Q: A loop tryptophan sits among other aromatic side chains on the MmcQ protein from Pseudomonadota, and that surface is the target for a nanobody.

The target sequence is MNRITLFDGLAERYGAAAEYPWAKFPDFAVFRHTGNRKWFCLYMPVPSEKLGRGEGGLTEIINVKCRPEHIGAWRATAGILPAYHMNKEHWLSIVLAQTPAENVWRLIDDSFVLTR

The starting nanobody is EVQLVESGGGLVQAGGSLRLSCAASGFTVSDSDMYWYRQAPGKQRVVVASIDDDGIRYYSNSVKGRFTISRDNAKNTVYLQMNSLKPEDTAVYYCARFKFLDNGMDEHWGQGTQVTVSS

Here is the predicted structure of the unmutated complex.
Amino acid sequence: MNRITLFDGLAERYGAAAEYPWAKFPDFAVFRHTGNRKWFCLYMPVPSEKLGRGEGGLTEIINVKCRPEHIGAWRATAGILPAYHMNKEHWLSIVLAQTPAENVWRLIDDSFVLTR
Amino acid sequence: EVQLVESGGGLVQAGGSLRLSCAASGFTVSDSDMYWYRQAPGKQRVVVASIDDDGIRYYSNSVKGRFTISRDNAKNTVYLQMNSLKPEDTAVYYCARFKFLDNGMDEHWGQGTQVTVSS
Repeated sequence: MNRITLFDGLAERYGAAAEYPWAKFPDFAVFRHTGNRKWFCLYMPVPSEKLGRGEGGLTEIINVKCRPEHIGAWRATAGILPAYHMNKEHWLSIVLAQTPAENVWRLIDDSFVLTR
Repeated sequence: EVQLVESGGGLVQAGGSLRLSCAASGFTVSDSDMYWYRQAPGKQRVVVASIDDDGIRYYSNSVKGRFTISRDNAKNTVYLQMNSLKPEDTAVYYCARFKFLDNGMDEHWGQGTQVTVSS
């Protein structure tokens, strides 16, 4: 899944537009509920070496909230990493290029429900 | 109260070296993502280097191979060793801490330390 497909889908499914709250991370986007303004998805293009990938360039991830009891099972699947920057017991990182779109949307939807 | 205090800046000739220090209080540096940024006159503040809680280091392409970030957990201090300095490295250097929360980010900056590299 690429950035454009992700951002379009977030707008269509949840009415959420990208917000860029940090000048120091100008490419980091957050997606919030309209009502309570909680984050349910964070988009981060991260230097690949910071994720232990060692390839140079950027790896596109999203961070989503996940039930603690489901964290272990999801981290065992392709494209799912321990949360980058976020609490690893409650969040997951999804590598957009390596995760099937159906799993991406399932995890985003779970996060949307959890942050409601 | 979180505080970051930079030191070690100064005037140095091109090709020289400086070591910057960032003394932290109010949190443990090994539990946070720690950054060095710099801001040249008339330019945006940009990342130079970082070290995360797992000890993974990152360097911008302009400083890779010349600068080394490190930390001393006993002193709660982060360092930037700057070697082979060039006039383009002239800037105010800032230590920063970013901590992402469930619905926000805590952001803390030091006051900055001036580095001037003469040709």

How do they meet?

A: Every structure and binding outcome here comes from computation, with nothing measured. Numbering runs sequentially along each chain, without an antibody scheme. The tryptophan is the target's W39, and the binder's CDR3 loop lies against it. CDR1 reaches target F25, K50 and H85, while CDR2 lies beside a helix bearing target E49 and K50.

Q: Does binding rise after the binder changes R57→T/Y58→W/G104→H?

A: Yes, predicted binding rises, and this mutant becomes the template, the design that further changes build on. In CDR2, W58 rests against target P47, E49 and K50, as the tyrosine did. Position 57 has no lasting contact either way, and 104 in CDR3 still only grazes target W39. The larger ring may cover its patch better, but no change is tested alone.

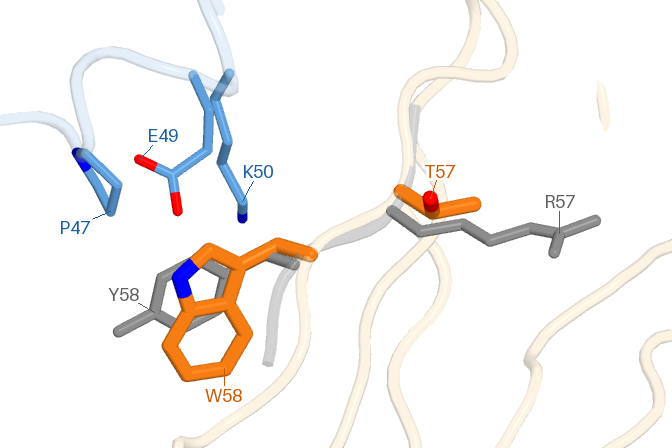
Y58→W and R57→T near target P47, E49 and K50, with old side chains gray, new ones orange and target residues blue. The close-ups each come from a single predicted structure, whose polar contacts are dashed; the text follows the consensus of the predictions, so the two can differ.

Q: Does D33→K/F98→V compromise recognition of the target?

A: Yes, predicted recognition is severely compromised, and the template stays. There, D33 in CDR1 hydrogen-bonds to target H85, and F98 in CDR3 lies against target K24 and F25. The mutant has no reliable placement. Lysine may be unwelcome at this lysine-rich site, and valine may be too short to replace the ring.

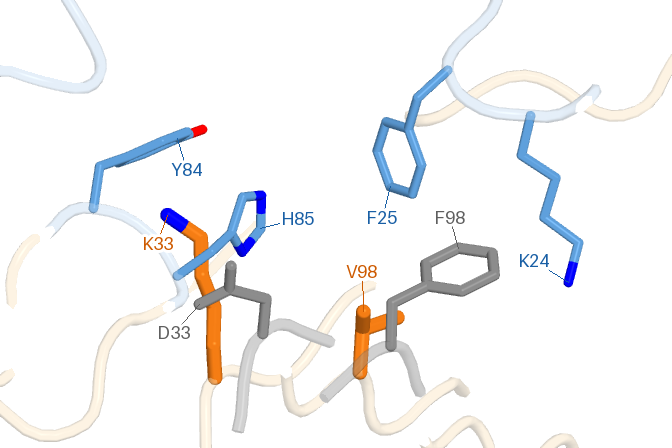
D33→K and F98→V with target K24, F25, Y84 and H85.

Q: Is the D102→W/M105→Y mutant a stronger binder than the template?

A: No, it is predicted to be far weaker, with no dependable bound arrangement. In the template's CDR3, D102 forms a salt bridge with target K65 and a hydrogen bond with target W91, while M105 nestles against target W22 and F25. Tryptophan cannot replace the charge, and tyrosine may fit less easily than flexible methionine.

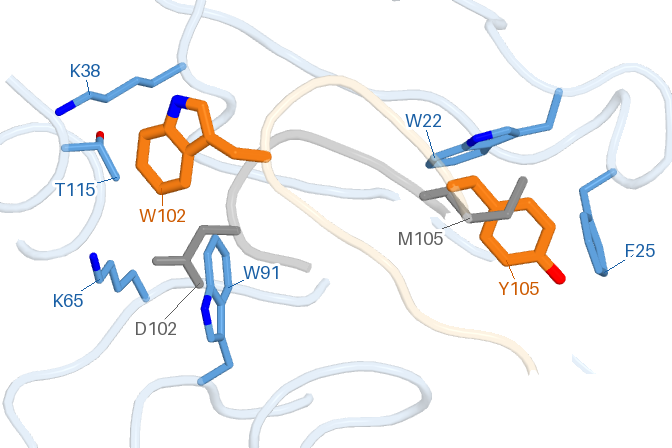
M105→Y and D102→W with target W22, F25, K65 and W91.

Q: Quick question: does F98→I/H104→Y make the nanobody bind better?

A: No, it is expected to bind worse. I98 still meets target F25 but no longer K24, and Y104 merely brushes target W39. Binder Y35 gains a hydrogen bond to target H85, and binder E107 pairs with target K24. However, Y35 leaves target F25 and binder I56 leaves target K50, so lost packing may outweigh the polar gains.

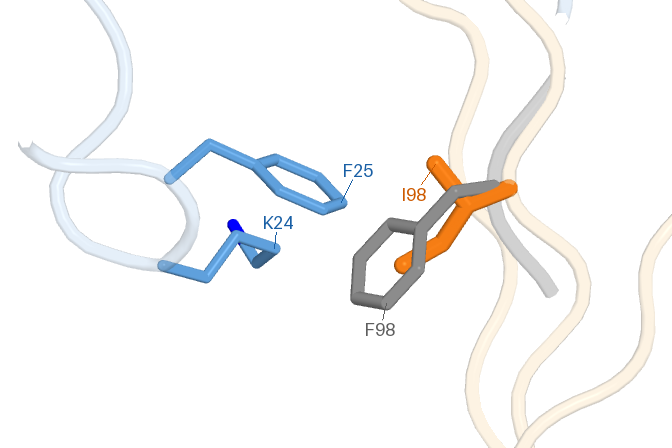
F98→I beside target K24 and F25.

Q: Determine whether binding rises after I56→G/T57→R/H104→G.

A: No, computed binding falls. Glycine at 56 removes a CDR2 side chain that leaned on target K50. The restored R57 and G104 only skim target E49 and W39, respectively. Lost packing or a looser loop could be responsible, though the reversions may contribute.

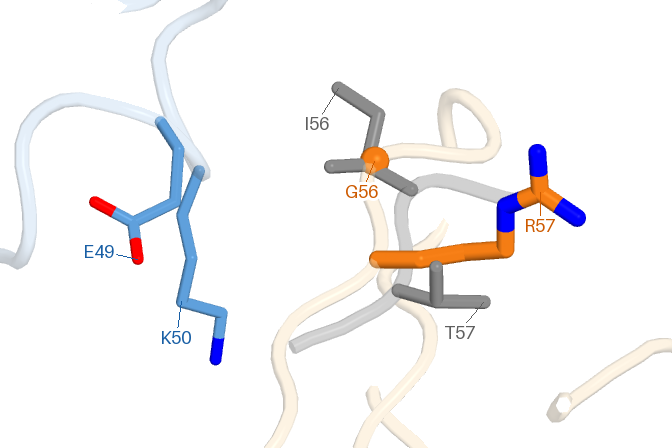
I56→G and T57→R near target E49 and K50.

Q: Does F100→R/L101→V compromise recognition?

A: Yes, modelled recognition suffers badly, and no clear binding mode emerges. The template's F100 sits in a pocket of target W22, F25, F28, W39, M44, H85 and M86, whereas its CDR3 neighbour L101 hardly reaches W39 and M86. Putting a charge in that largely nonpolar pocket is the likelier problem.

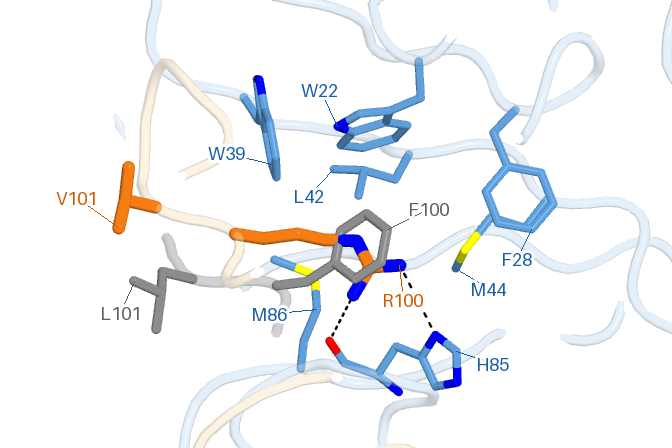
F100→R and L101→V with target W22, F28, W39, M44, H85 and M86.

Q: Is D33→F/I56→T a stronger binder than the template?

A: Yes, it is predicted to be stronger, and both changes carry forward. F33 gives up the hydrogen bond to target H85 but lies against both Y84 and H85, while T56 keeps contact with target K50. Binder Y35 now hydrogen-bonds to target H85, and binder D52 forms a salt bridge with target K50. Ring packing plausibly helps, though the credit cannot be divided.

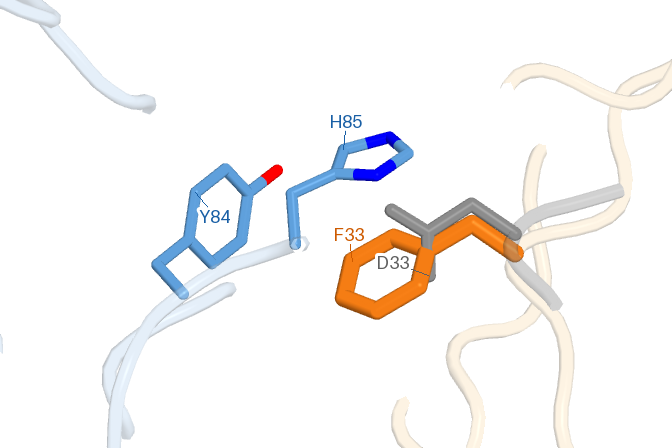
D33→F beside target Y84 and H85.

Q: Does W58→Y/F100→Y make it bind better?

A: No, it is predicted to bind far worse and cannot be placed with confidence. Tyrosine at 58 already met target P47, E49 and K50 in the starting design, so suspicion falls mainly on Y100. Its added hydroxyl may lack room or a partner in the pocket.

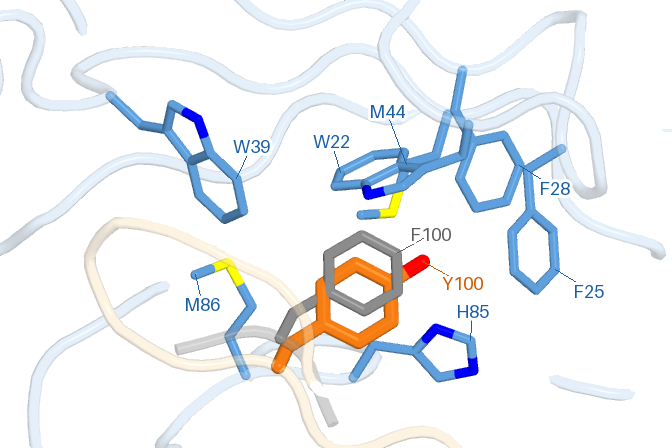
F100→Y among target W22, F25, F28, W39, M44, H85 and M86.

Q: Determine whether binding rises after F33→Y/F98→H/N103→Y.

A: No, predicted binding falls sharply. Y33 keeps its packing and adds hydrogen bonds to target K88 and the H85 backbone. But H98 loses target K24, and Y103 in CDR3 trades contact with target K38 and a hydrogen bond to the W39 backbone for a backbone hydrogen bond with target R32. Binder F100 also loses target M44. A less well seated CDR3 may cost more than the new bonds repay.

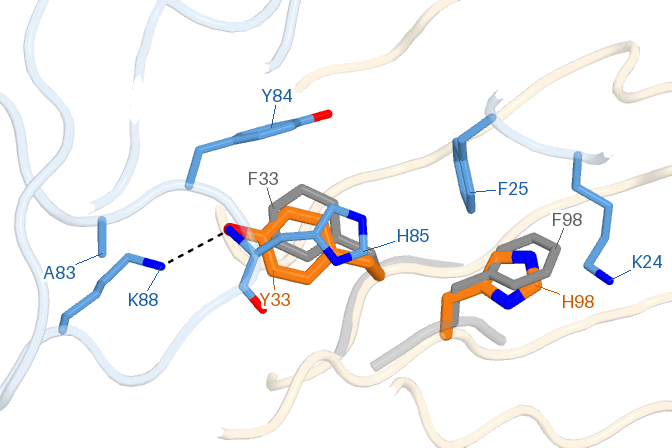
F33→Y and F98→H with target K24, F25, Y84, H85 and K88.

Q: Does W58→Q/F98→N/M105→F compromise recognition?

A: Yes, computed recognition is heavily compromised, leaving no trustworthy complex. Smaller polar side chains replace W58, which covered target P47, E49 and K50, and F98, which covered target K24 and F25. A rigid ring replaces the methionine against target W22 and F25. Any of these could spoil the fit.

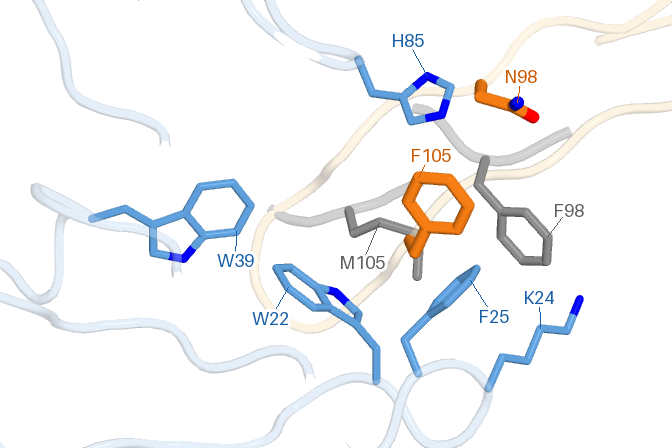
M105→F and F98→N with target W22, K24 and F25.

Q: Is T28→S/S50→T/D52→N/K99→R stronger than the template?

A: Yes, it is a stronger binder in the prediction and becomes the new template. In CDR2, N52 hydrogen-bonds to the backbone of target K50, replacing a salt bridge to that lysine, and T50 only grazes it where serine made a hydrogen bond. Binder W58 loses target P47. Positions 28 in CDR1 and 99 in CDR3 make no lasting contact before or after. These contacts do not readily explain the gain.

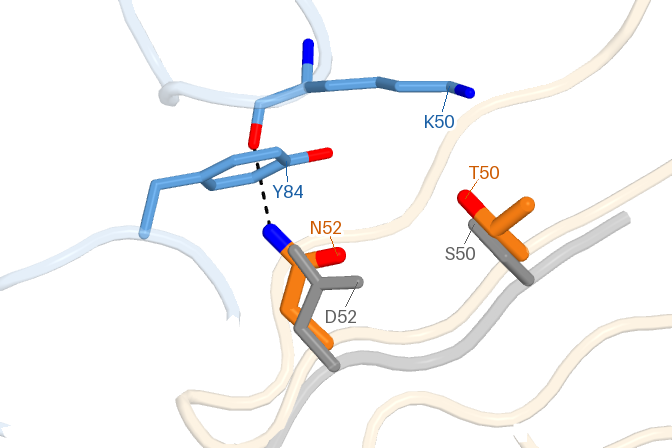
D52→N and S50→T near target K50 and Y84.

Q: Quick question: does F100→Y/L101→V improve binding?

A: No, it is expected to bind much worse, with no settled position on the target. L101 had only glancing contact with target W39 and M86, while F100 filled the pocket. Tyrosine at 100 now fares poorly with different companion changes, strengthening the inference that its hydroxyl is unwelcome.

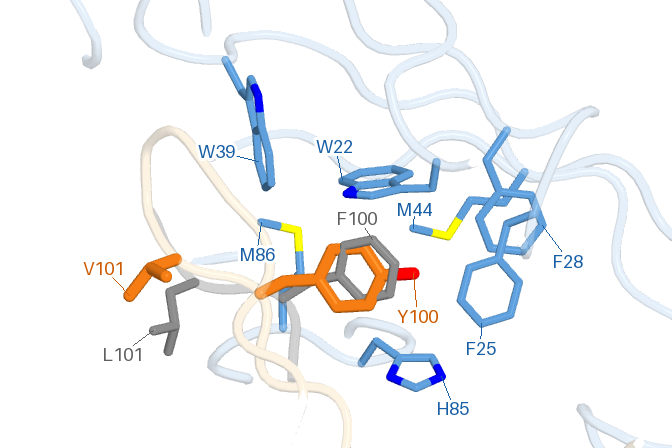
F100→Y and L101→V with target W22, F28, W39, H85 and M86.

Q: Does binding rise after F33→R/N52→E/F98→M?

A: No, modelled binding drops steeply, and the mutant's placement is uncertain. It lacks the ring that met target Y84 and H85, the amide that bonded to the target's K50 backbone, and the ring against target K24 and F25. Long, flexible replacements may reproduce these contacts poorly.

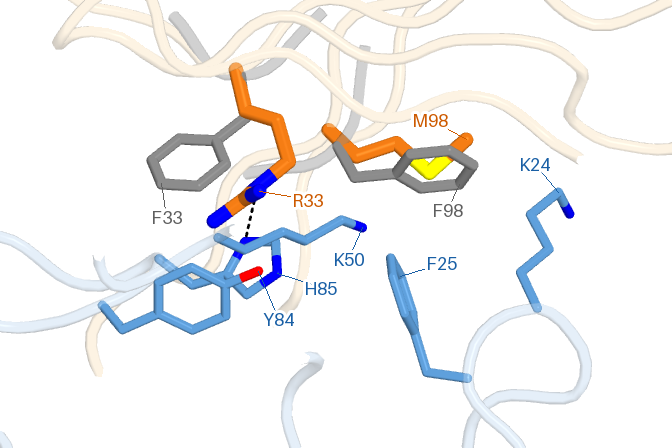
F33→R and F98→M with target K24, F25, Y84 and H85.

Q: Does Y35→G/L101→V/D102→Y compromise recognition?

A: Yes, predicted recognition is greatly impaired, with no convincing docking. Glycine removes the CDR1 side chain that touched target F25 and hydrogen-bonded to target H85. Tyrosine at 102 removes the charge paired with target K65. Either seems more costly than shortening the peripheral L101.

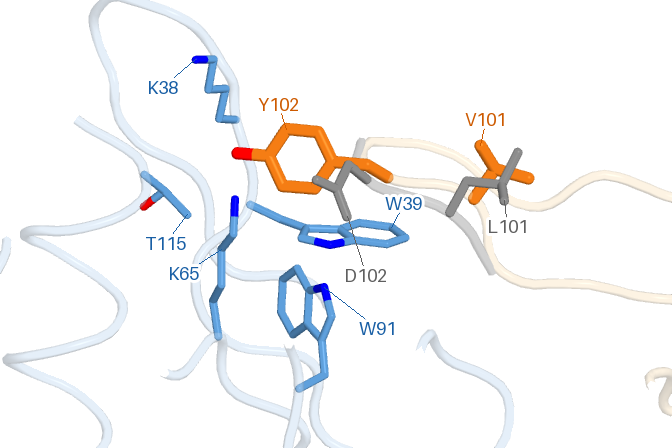
D102→Y and L101→V with target K38, W39, K65 and W91.

Q: Is F100→M/D102→I a stronger binder than the template?

A: No, it is computed to be far weaker, and its contacts cannot be read reliably. Methionine is nonpolar but lacks the flat ring that seems to suit the aromatic pocket. Isoleucine can make neither of aspartate's polar links to target K65 and W91.

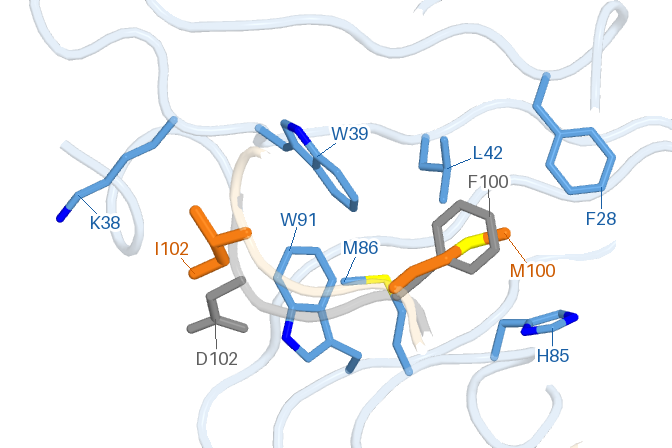
F100→M and D102→I with target F28, W39, H85, M86 and W91.

Q: Does Y35→R/N52→I/F98→M/F100→R make it bind better?

A: No, predicted binding is far worse, without a credible bound structure. The rings at 35, 98 and 100, which gathered around target F25, all disappear, as does the amide bonded to the target's K50 backbone. Arginine in the pocket is again suspect, but too much changes to assign blame.

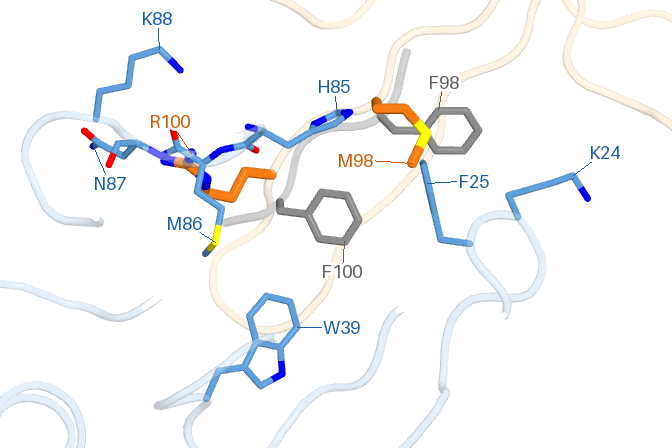
F100→R and F98→M, laid onto the earlier design's pose, with target K24, F25, W39, H85 and M86.

Q: Determine whether binding rises after Y35→L/F100→L/D102→L.

A: No, expected binding falls a long way, and no firm pose emerges. Leucine cannot supply Y35's hydrogen bond to target H85, F100's aromatic face in the pocket or D102's charge beside target K65. Hydrophobicity alone appears insufficient across these positions.

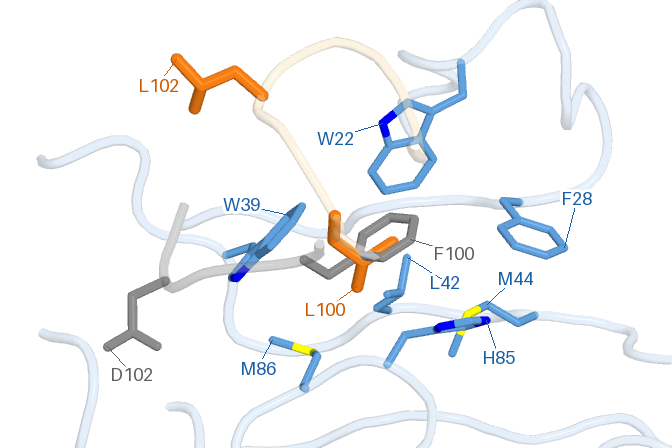
F100→L and D102→L with target W22, F28, W39, M44 and H85.

Q: Does W58→D/F98→Y compromise recognition?

A: Yes, modelled recognition is strongly compromised. D58 forms a salt bridge with target K50, but it also puts negative charge near target E49, where tryptophan used to rest. Binder K64, in the framework, loses its salt bridge to that glutamate. Y98 keeps the contacts with target K24 and F25, so repulsion and lost packing at 58 are the likelier causes.

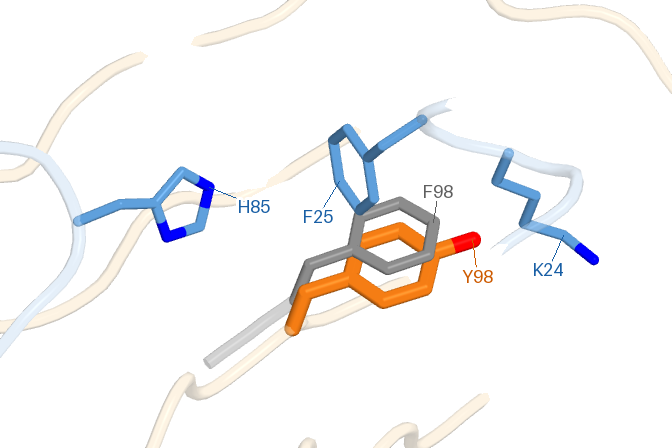
F98→Y with target K24, F25 and H85.

Q: Is L101→G/N103→S a stronger binder than the template?

A: No, it is predicted to be weaker. S103 makes a backbone hydrogen bond with target R32 but loses asparagine's hold on target K38 and the W39 backbone. G101 stays marginal. Binder D102 gains a backbone bond to target W39, and binder Y35 settles against target H85, apparently without compensating. Glycine may also loosen the loop.

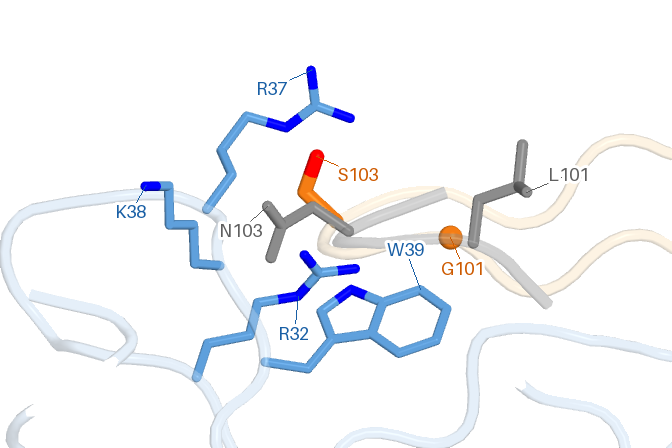
N103→S and L101→G with target R32, K38 and W39.

Q: Which design comes out best overall?

A: It is the template carrying T28→S/D33→F/S50→T/D52→N/I56→T/R57→T/Y58→W/K99→R/G104→H. It is predicted to bind far better than the start, with a confidently modelled interface.

Its sequence is EVQLVESGGGLVQAGGSLRLSCAASGFSVSDSFMYWYRQAPGKQRVVVATINDDGTTWYSNSVKGRFTISRDNAKNTVYLQMNSLKPEDTAVYYCARFRFLDNHMDEHWGQGTQVTVSS

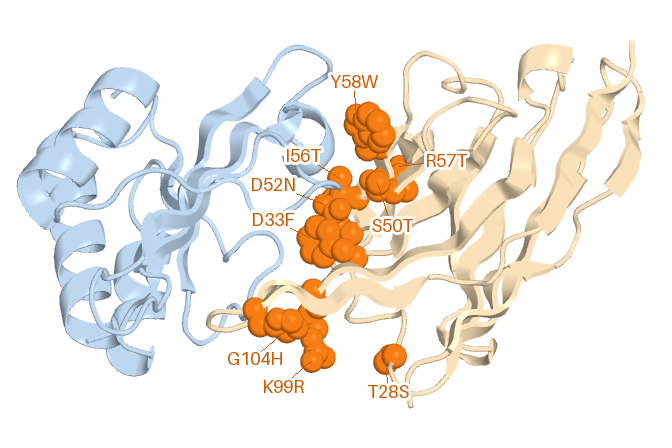
The whole final complex, with the target pale blue, the binder pale orange and side chains that differ from the start as orange spheres.

Q: What does this target want from a binder?

A: The predictions favor a CDR3 with phenylalanine at 100, in the pocket around target W22, F28 and W39, and aspartate at 102, facing target K65 and W91. They also favor phenylalanine at 98 and methionine at 105 against target F25, and asparagine at 103 on the target's W39 backbone.

In CDR1, they favor phenylalanine at 33 against target Y84 and H85, and tyrosine at 35 between target F25 and H85. In CDR2, neutral N52, T56 and W58 surround target K50, while framework K64 pairs with target E49.

Changes always come in groups here, so each preference is an inference. With that caution, avoid charge, a hydroxyl or loss of the ring at 100, and avoid losing the acid at 102. Positive charge at 33, negative charge at 58 and glycine in place of a contacting side chain also accompany poorer predicted binding.